# Mutating a minibinder against a cyanobacterial NYN domain

The target is an NYN domain-containing protein from Cyanobacteriota.

Target sequence: MFPKVSVAIYLDWQNVRLNQNQANKLFNLASREGILGIKKAYAYWRKEDLSRQGCLYKNGFDCLDIPLLEKNSADHKLMADIRWQIVNDPSLKTVILVSGDGDFVQLVSEMKLRGIKVIVVAQSNVSQKLRKLADEFYPVHDLCKQVT

Starting binder sequence: DEDELEDFTEDEFEALFEKAYELSKKSNASAEEAAKSELGSKYIDLILSFLPFFNSSNFEEYIDEYLSEAKSKKMKVFLRAFKRLKRRLKREQ

Predicted starting complex, target first:
Amino acid sequence: MFPKVSVAIYLDWQNVRLNQNQANKLFNLASREGILGIKKAYAYWRKEDLSRQGCLYKNGFDCLDIPLLEKNSADHKLMADIRWQIVNDPSLKTVILVSGDGDFVQLVSEMKLRGIKVIVVAQSNVSQKLRKLADEFYPVHDLCKQVT
Amino acid sequence: DEDELEDFTEDEFEALFEKAYELSKKSNASAEEAAKSELGSKYIDLILSFLPFFNSSNFEEYIDEYLSEAKSKKMKVFLRAFKRLKRRLKREQ
Repeated sequence: MFPKVSVAIYLDWQNVRLNQNQANKLFNLASREGILGIKKAYAYWRKEDLSRQGCLYKNGFDCLDIPLLEKNSADHKLMADIRWQIVNDPSLKTVILVSGDGDFVQLVSEMKLRGIKVIVVAQSNVSQKLRKLADEFYPVHDLCKQVT
Repeated sequence: DEDELEDFTEDEFEALFEKAYELSKKSNASAEEAAKSELGSKYIDLILSFLPFFNSSNFEEYIDEYLSEAKSKKMKVFLRAFKRLKRRLKREQ
């Protein structure tokens, strides 16, 4: 029996903001990896431009409003959600992390140890440790062109 | 039901969380390493990920979200233990 290959997108919006075209290309990338079941975007959305949130909403993102201004609260919630999903759903096979923040290096290592393919999408200022650790890396401005 | 069946009871998970919480209050990398060493559970990384939210006013809302997503009885027992610890510690303050 062929099991479903589960793909998840976790978007650190405050590190990497997408326009509509970039969001569409991100979904195309995810669709090539398998069945996209999770699309979560993390920000203090109450302070964000409503047109940007609308863009993500049209593409079916779950926009998680992180209302507390504790340092790195959005990053902590994103990491907890991934660690939860790893344990909760053994069918998770590919994670697309949209962030260049080096604080994710240990989490990416944990995912890879569990056999999860990790794709990183980020800007040019991406942590070099994070870029090197990812199975695939795509610059956000050119999601059709994989860069090692 | 036939995944890894290490059956921590709700009481045992609660004790595990409480020990991790007490160790984390030392606020340094040594405390996190000590918690991982002493606890040795495959759940320790997940437990440590919940600790930053434990004192948050939103903690029970986050746990309820995870409960709605839980795919096994074991995961529900795990999450209930954390909620039960939060409620117990509030009463003891």

All structures and effects described here were computed rather than measured, and real binding may differ.

## The surface around target R83 and W84

The first mutant carried A70G, in the loop after binder helix 4, where the alanine rested against target W84. Its predicted affinity class was severely compromised relative to the starting design, which remained the current lead. The model could not place the mutant on the target with confidence. Glycine removes a methyl group and frees the backbone, so the loop may have lost both its hold on the tryptophan and some of its shape.

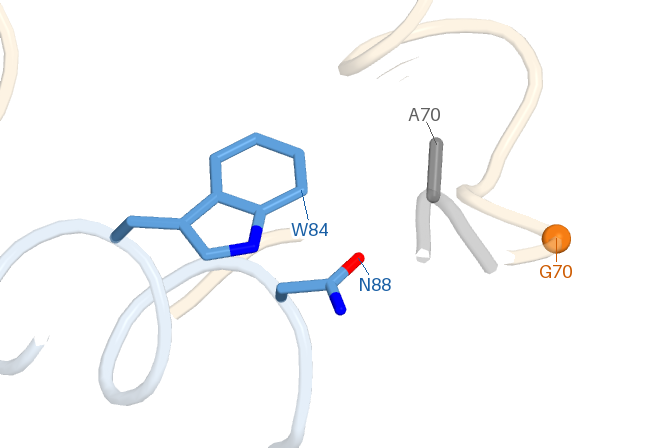
A70G near target W84 and N88, overlaid on the earlier pose, with the old side chain in gray, the new one in orange and target residues in blue. In every panel, a dashed line is a polar contact in that particular model; a bond that most other predictions lack is treated as absent in the text.

S49M altered a serine in binder helix 3 that sat against target A80 and hydrogen-bonded to target R83. In the predictions, it appeared to weaken binding, and it was dropped. No reliable bound arrangement emerged. Methionine lacks the hydroxyl and is much longer, which probably suited this close approach poorly.

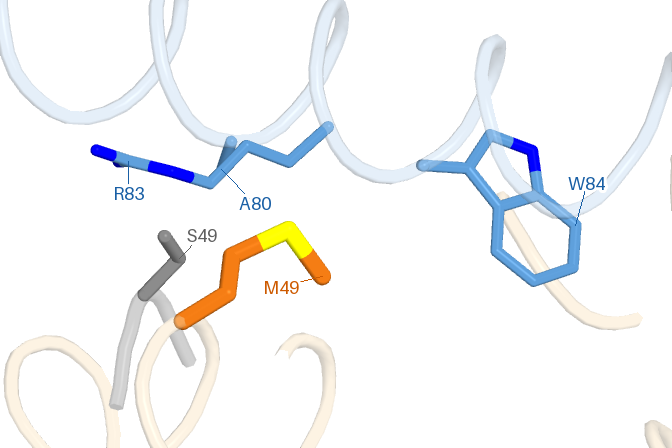
S49M with target A80, R83 and W84.

K36M/L46M/Y62S/E65A spanned binder helices 2, 3 and 4. K36 had grazed target Q106, L46 had lain against target R83 and W84, Y62 had leaned on target K77, and E65 had formed salt bridges with target K40 and K77. This mutant was predicted to perform far worse than the current lead. Its placement was uncertain, and no single mutation could be blamed, although shrinking the tyrosine may have removed useful packing.

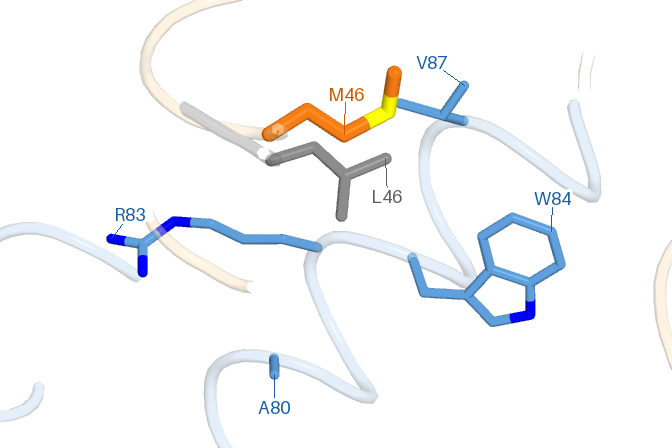
L46M, overlaid on the earlier pose, with target A80, R83, W84 and V87.

L46Q changed only the leucine lying against target R83 and W84. The computed affinity class was compromised, so the lead stood. Again the model found no dependable binding mode. An indole ring and the hydrocarbon stem of an arginine offer a largely nonpolar surface, where a glutamine amide would probably give up water for little return.

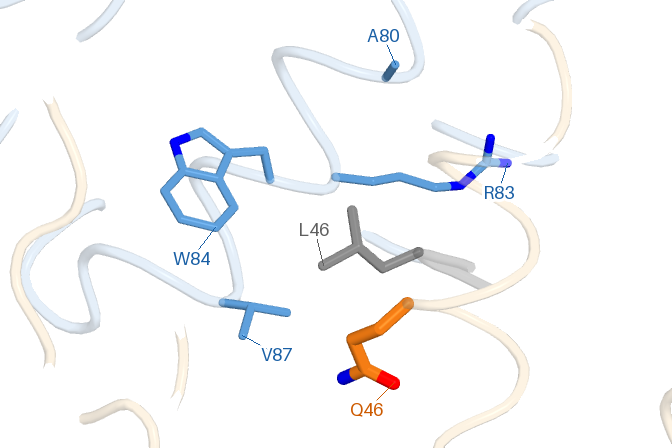
L46Q, overlaid on the earlier pose, beside target A80, R83, W84 and V87.

L46E/Y62S/E69L/A70K revisited binder L46 and A70, both on target W84, and Y62, on target K77. It also replaced E69 in helix 4, which had a salt bridge to target K40, a hydrogen bond to target W84 and a backbone hydrogen bond to target N88. The combination appeared to compromise modelled binding heavily and was discarded. With no trustworthy complex to inspect, the cause was unresolved. Putting charges at two nonpolar positions beside the tryptophan was one plausible contributor.

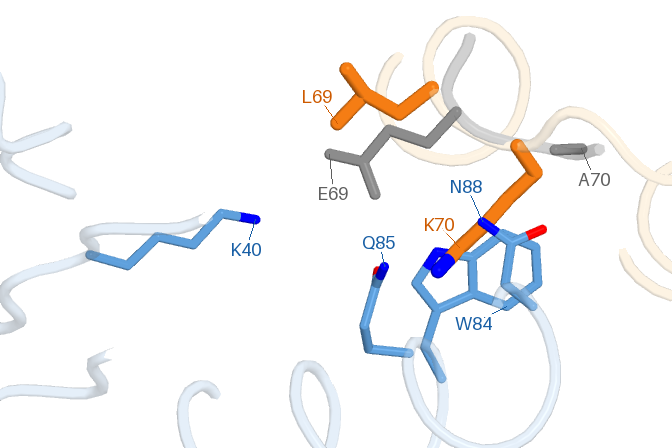
E69L and A70K, overlaid on the earlier pose, with target K40, W84, Q85 and N88.

## Binder helices 3 and 4 and the target's basic residues

E65L replaced the helix 4 glutamate that paired with target K40 and K77. The mutant was predicted to perform better against the target and became the current lead. L65 itself made no lasting contact, but others appeared: binder S41 hydrogen-bonded to target R114, binder K42 settled against that same arginine, and binder E69 packed against target W84. Exposed salt bridges often contribute little because water competes for both partners. Leucine also favors helices, so the benefit may have come indirectly, through how the binder sat.

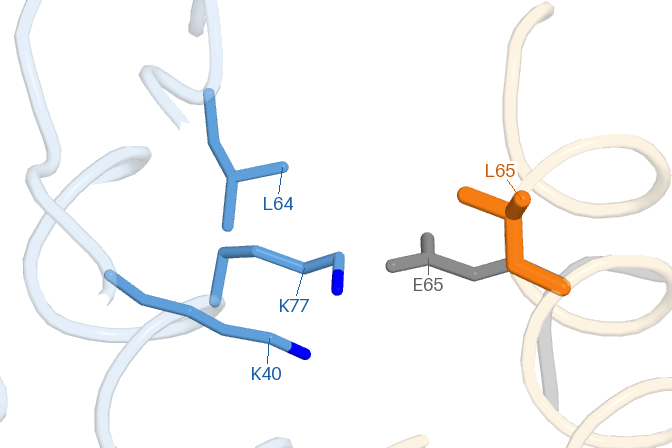
E65L with target K40, L64 and K77.

F53I changed a helix 3 phenylalanine that, in this lead, rested on target A80. Its predicted affinity class was sharply compromised, and the mutation was not kept. I53 only brushed target K77. Binder N58 gained a contact with target P67, but the S41 hydrogen bond to target R114 and the E69 packing on target W84 disappeared. In this background, the shorter, branched side chain may have failed to support the same seating.

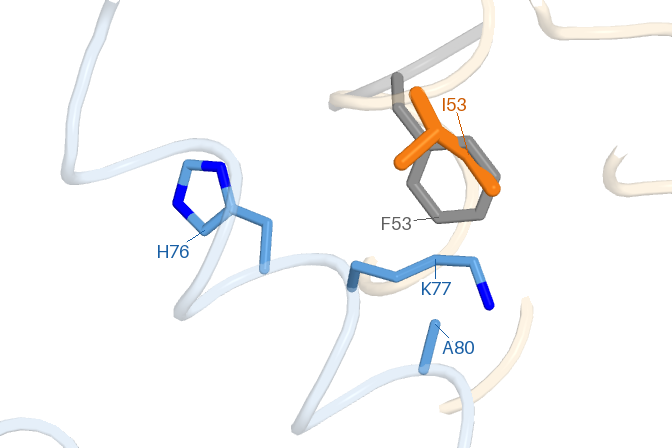
F53I with target H76, K77 and A80.

D45F replaced a helix 3 aspartate with mixed surroundings: it formed a salt bridge with target R114 but pressed against the like-charged target E110. In the model, it appeared to weaken binding greatly and was set aside. F45 packed against target R83, V87, E110 and R114, but the binder shifted. Binder S41 and K42 lost their contacts with target R114, and binder Y43 left target V87. Here, making room for the ring seemed to cost more than its new contacts returned.

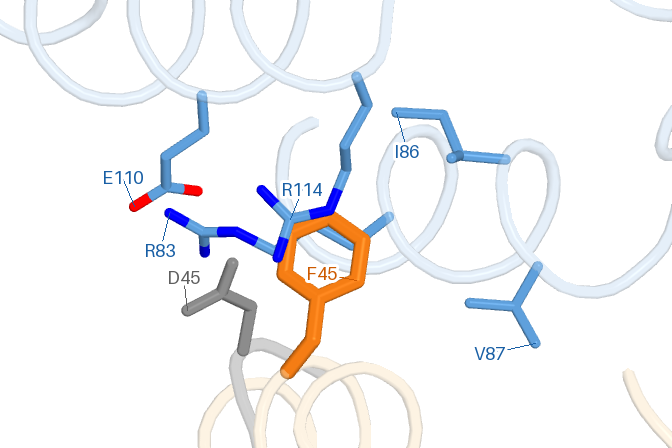
D45F among target R83, I86, V87, E110 and R114.

E69Q neutralized the helix 4 glutamate that paired with target K40, packed on and hydrogen-bonded to target W84, and made a backbone hydrogen bond to target N88. The mutant was predicted to perform far worse than the current lead. Q69 kept the hydrogen bonds but lost the salt bridge and the packing, while binder F53 moved from target A80 to H76 and K77. The charge probably mattered in this pose, where target K40 was its partner.

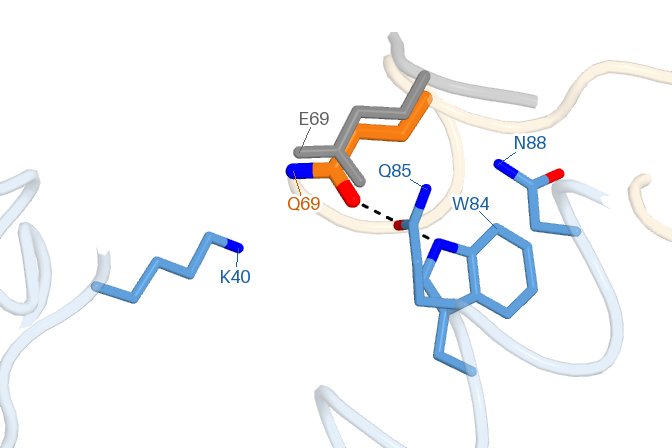
E69Q with target K40, W84, Q85 and N88.

S49M was then tried on the E65L lead, again replacing the serine that touched target A80 and hydrogen-bonded to R83. The expected affinity class was severely compromised, leaving the lead unchanged. The model once more failed to settle on a complex. Losses in both backgrounds supported the inference that this site preferred a small, hydrogen-bonding side chain.

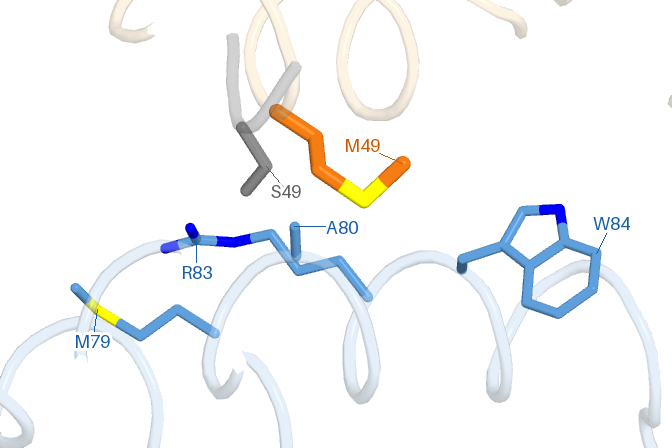
S49M beside target M79, A80, R83 and W84.

## The edges near target N88 and H76

M75L altered a methionine in binder helix 5 that lay against target W84 and V87. It appeared to boost predicted binding, and E65L/M75L became the current lead. L75 kept both contacts and also reached target N88. Leucine is similarly hydrophobic but less flexible than methionine, so it may have filled this spot with less loss of freedom on binding.

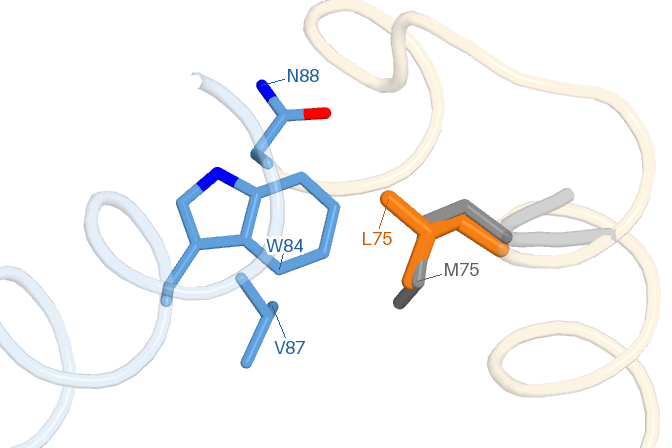
M75L with target W84, V87 and N88.

Y62A/L65I/S68D/K71F covered binder helix 4 and the following loop. Y62 had leaned on target K77, while L65 and S68 had no persistent partners. K71 had packed against target N88 and D89, with a backbone hydrogen bond to the former and a salt bridge to the latter. The mutant was computed to perform far worse than the current lead, and its position on the target was unreliable. Losing the tyrosine ring or the lysine charge could have contributed, but neither was tested alone.

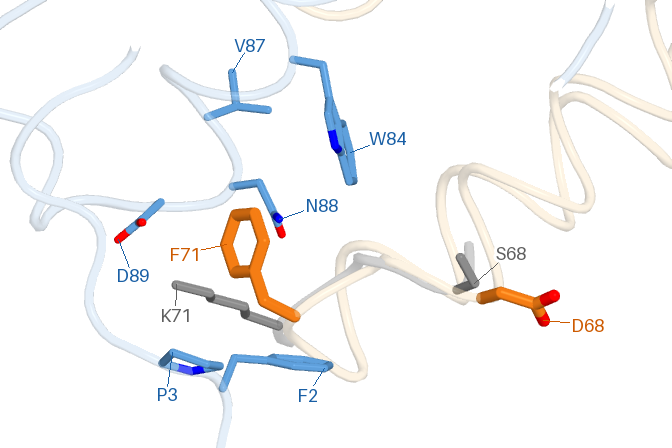
K71F and S68D, overlaid on the earlier pose, with target F2, P3, W84, V87, N88 and D89.

P52E replaced a helix 3 proline that made no sustained contact with the target. The predicted affinity class was essentially unaltered, so the lead was retained. E52 reached target H76 and packed against it. Glutamate generally suits a helix better than proline, but neither that nor the added contact brought a clear benefit on its own.

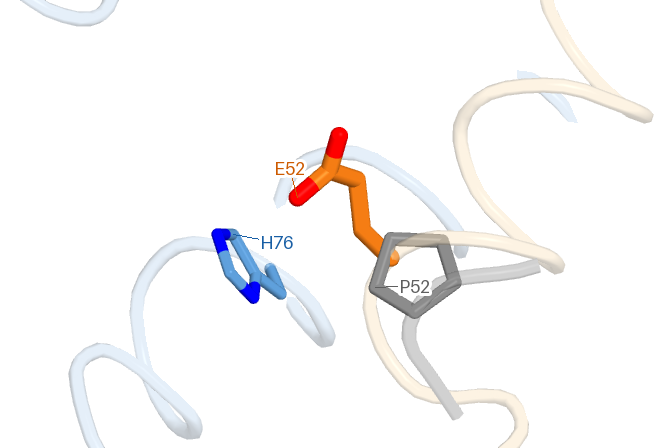
P52E beside target H76.

## From target R114 across to K77

S27G/D45S/L46Y/L65E changed binder S27, in a loop, and L65, neither of which held on to the target. It also changed D45, which sat against target E110 and paired with R114, and L46, which lay across target R83, W84 and V87. The set appeared to compromise predicted binding severely and was dropped.

G27 stayed clear of the target, S45 hydrogen-bonded to target R114, and E65 restored a salt bridge with target K77. Y46 retained only target V87. Binder S49 gained packing on target R83, but binder S41 lost target R114, and binder K42 and Y43 lost target V87. Poorer coverage of the tryptophan was a plausible cause, though undoing E65L may also have mattered.

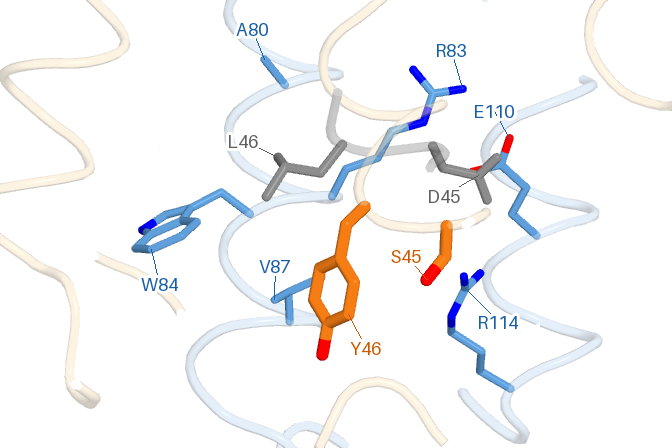
L46Y and D45S with target A80, R83, W84, V87, E110 and R114.

D45F/L48F/S57E/N58D again replaced the aspartate beside target E110 and R114. Binder L48, in helix 3, had no regular partner, while loop residue S57 and helix 4 residue N58 only skimmed target L69 and P67, respectively. This mutant was predicted to perform worse than the current lead. F45 packed on target R83, V87 and R114, F48 and E57 made no stable contact, and D58 still skimmed target P67. As with D45F alone, binder S41 lost target R114 and binder Y43 lost target V87, suggesting that the ring had again disturbed its neighbors.

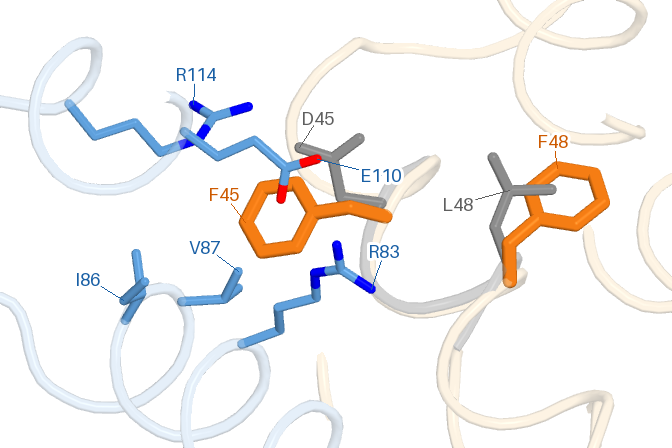
D45F and L48F with target R83, I86, V87, E110 and R114.

E69Q was next tested on the E65L/M75L lead, where E69 hydrogen-bonded to target W84 and, through the backbone, to N88, but no longer paired with target K40. The modelled affinity class was about the same, and the mutation was not adopted. Q69 preserved the hydrogen bonds and added packing on target W84, while binder L65 touched target I66. With no salt bridge to lose, the amide could apparently stand in for the carboxylate, which may explain the contrast with the earlier result.

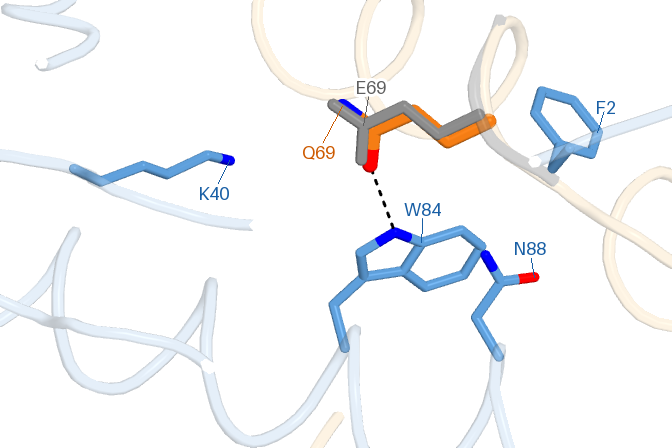
E69Q with target F2, K40, W84 and N88.

D1S/D45F/P52E/F53I combined a change at the binder's N terminus with three in helix 3. D1 and P52 had no steady partners, D45 lay against target E110 and paired with R114, and F53 rested on target A80. The combination appeared to strengthen predicted binding and became the current lead.

S1 stayed off the target, F45 packed on target R83 and E110, E52 on target H76, and I53 on target H76 and K77. Tested singly, D45F and F53I had each been strongly unfavorable in an earlier lead, and P52E had been neutral. Removing the proline may have let helix 3 accommodate the other two, but no mutant isolated that effect or the role of D1S.

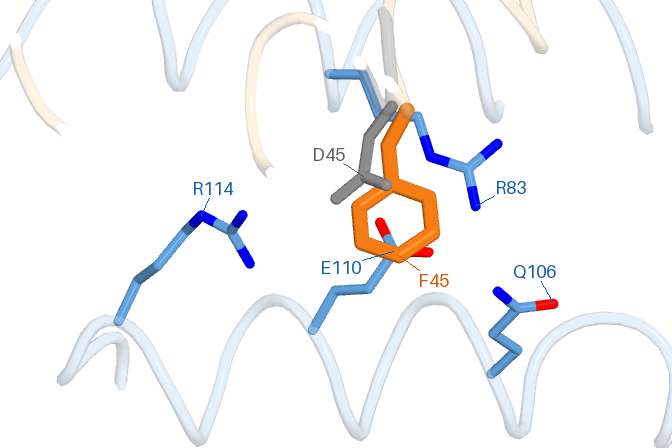
D45F with target R83, Q106, E110 and R114.

## The complete interface

The best design overall carried D1S/D45F/P52E/F53I/E65L/M75L. It was predicted to bind far better than the starting design, with a confidently modelled interface.

Final binder sequence: SEDELEDFTEDEFEALFEKAYELSKKSNASAEEAAKSELGSKYIFLILSFLEIFNSSNFEEYIDLYLSEAKSKKLKVFLRAFKRLKRRLKREQ

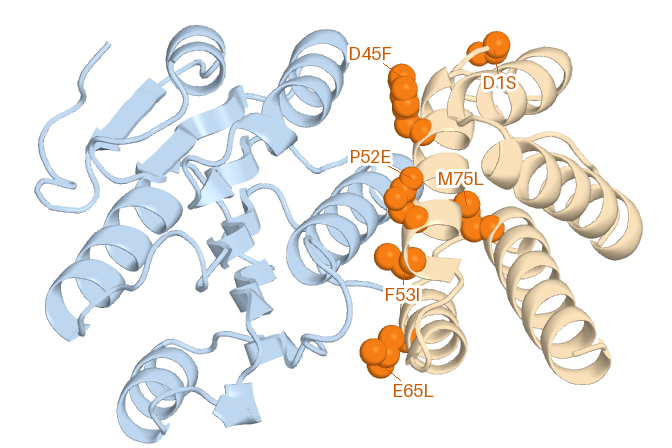
The final complex, with the target in pale blue, the binder in pale orange and side chains that differ from the start as orange spheres.

The predictions favored nonpolar cover around target W84 and V87: leucine at binder positions 46 and 75, and alanine at 70. Binder Y66 and L79 also lay against the tryptophan, although neither was varied. Beside target A80 and R83, the small, hydrogen-bonding binder S49 was preferred to methionine.

Polar contacts framed this center. Binder E2 and S41 engaged target R114, Y66 hydrogen-bonded to target K77 and D81, and K71 paired with target D89. Position 69 hydrogen-bonded to target W84 and N88, with glutamate the safer choice across backgrounds. Position 65 did better with leucine than with its original salt bridges.

The predictions argued against glycine at binder position 70, glutamine at 46 and methionine at 49. Mutants that trimmed binder Y62 away from target K77 also fared badly, though always alongside other changes. Binder F45, against target R83 and E110, and I53, against target H76 and K77, were favored only as a set with E52 and S1, and should not be expected to help separately.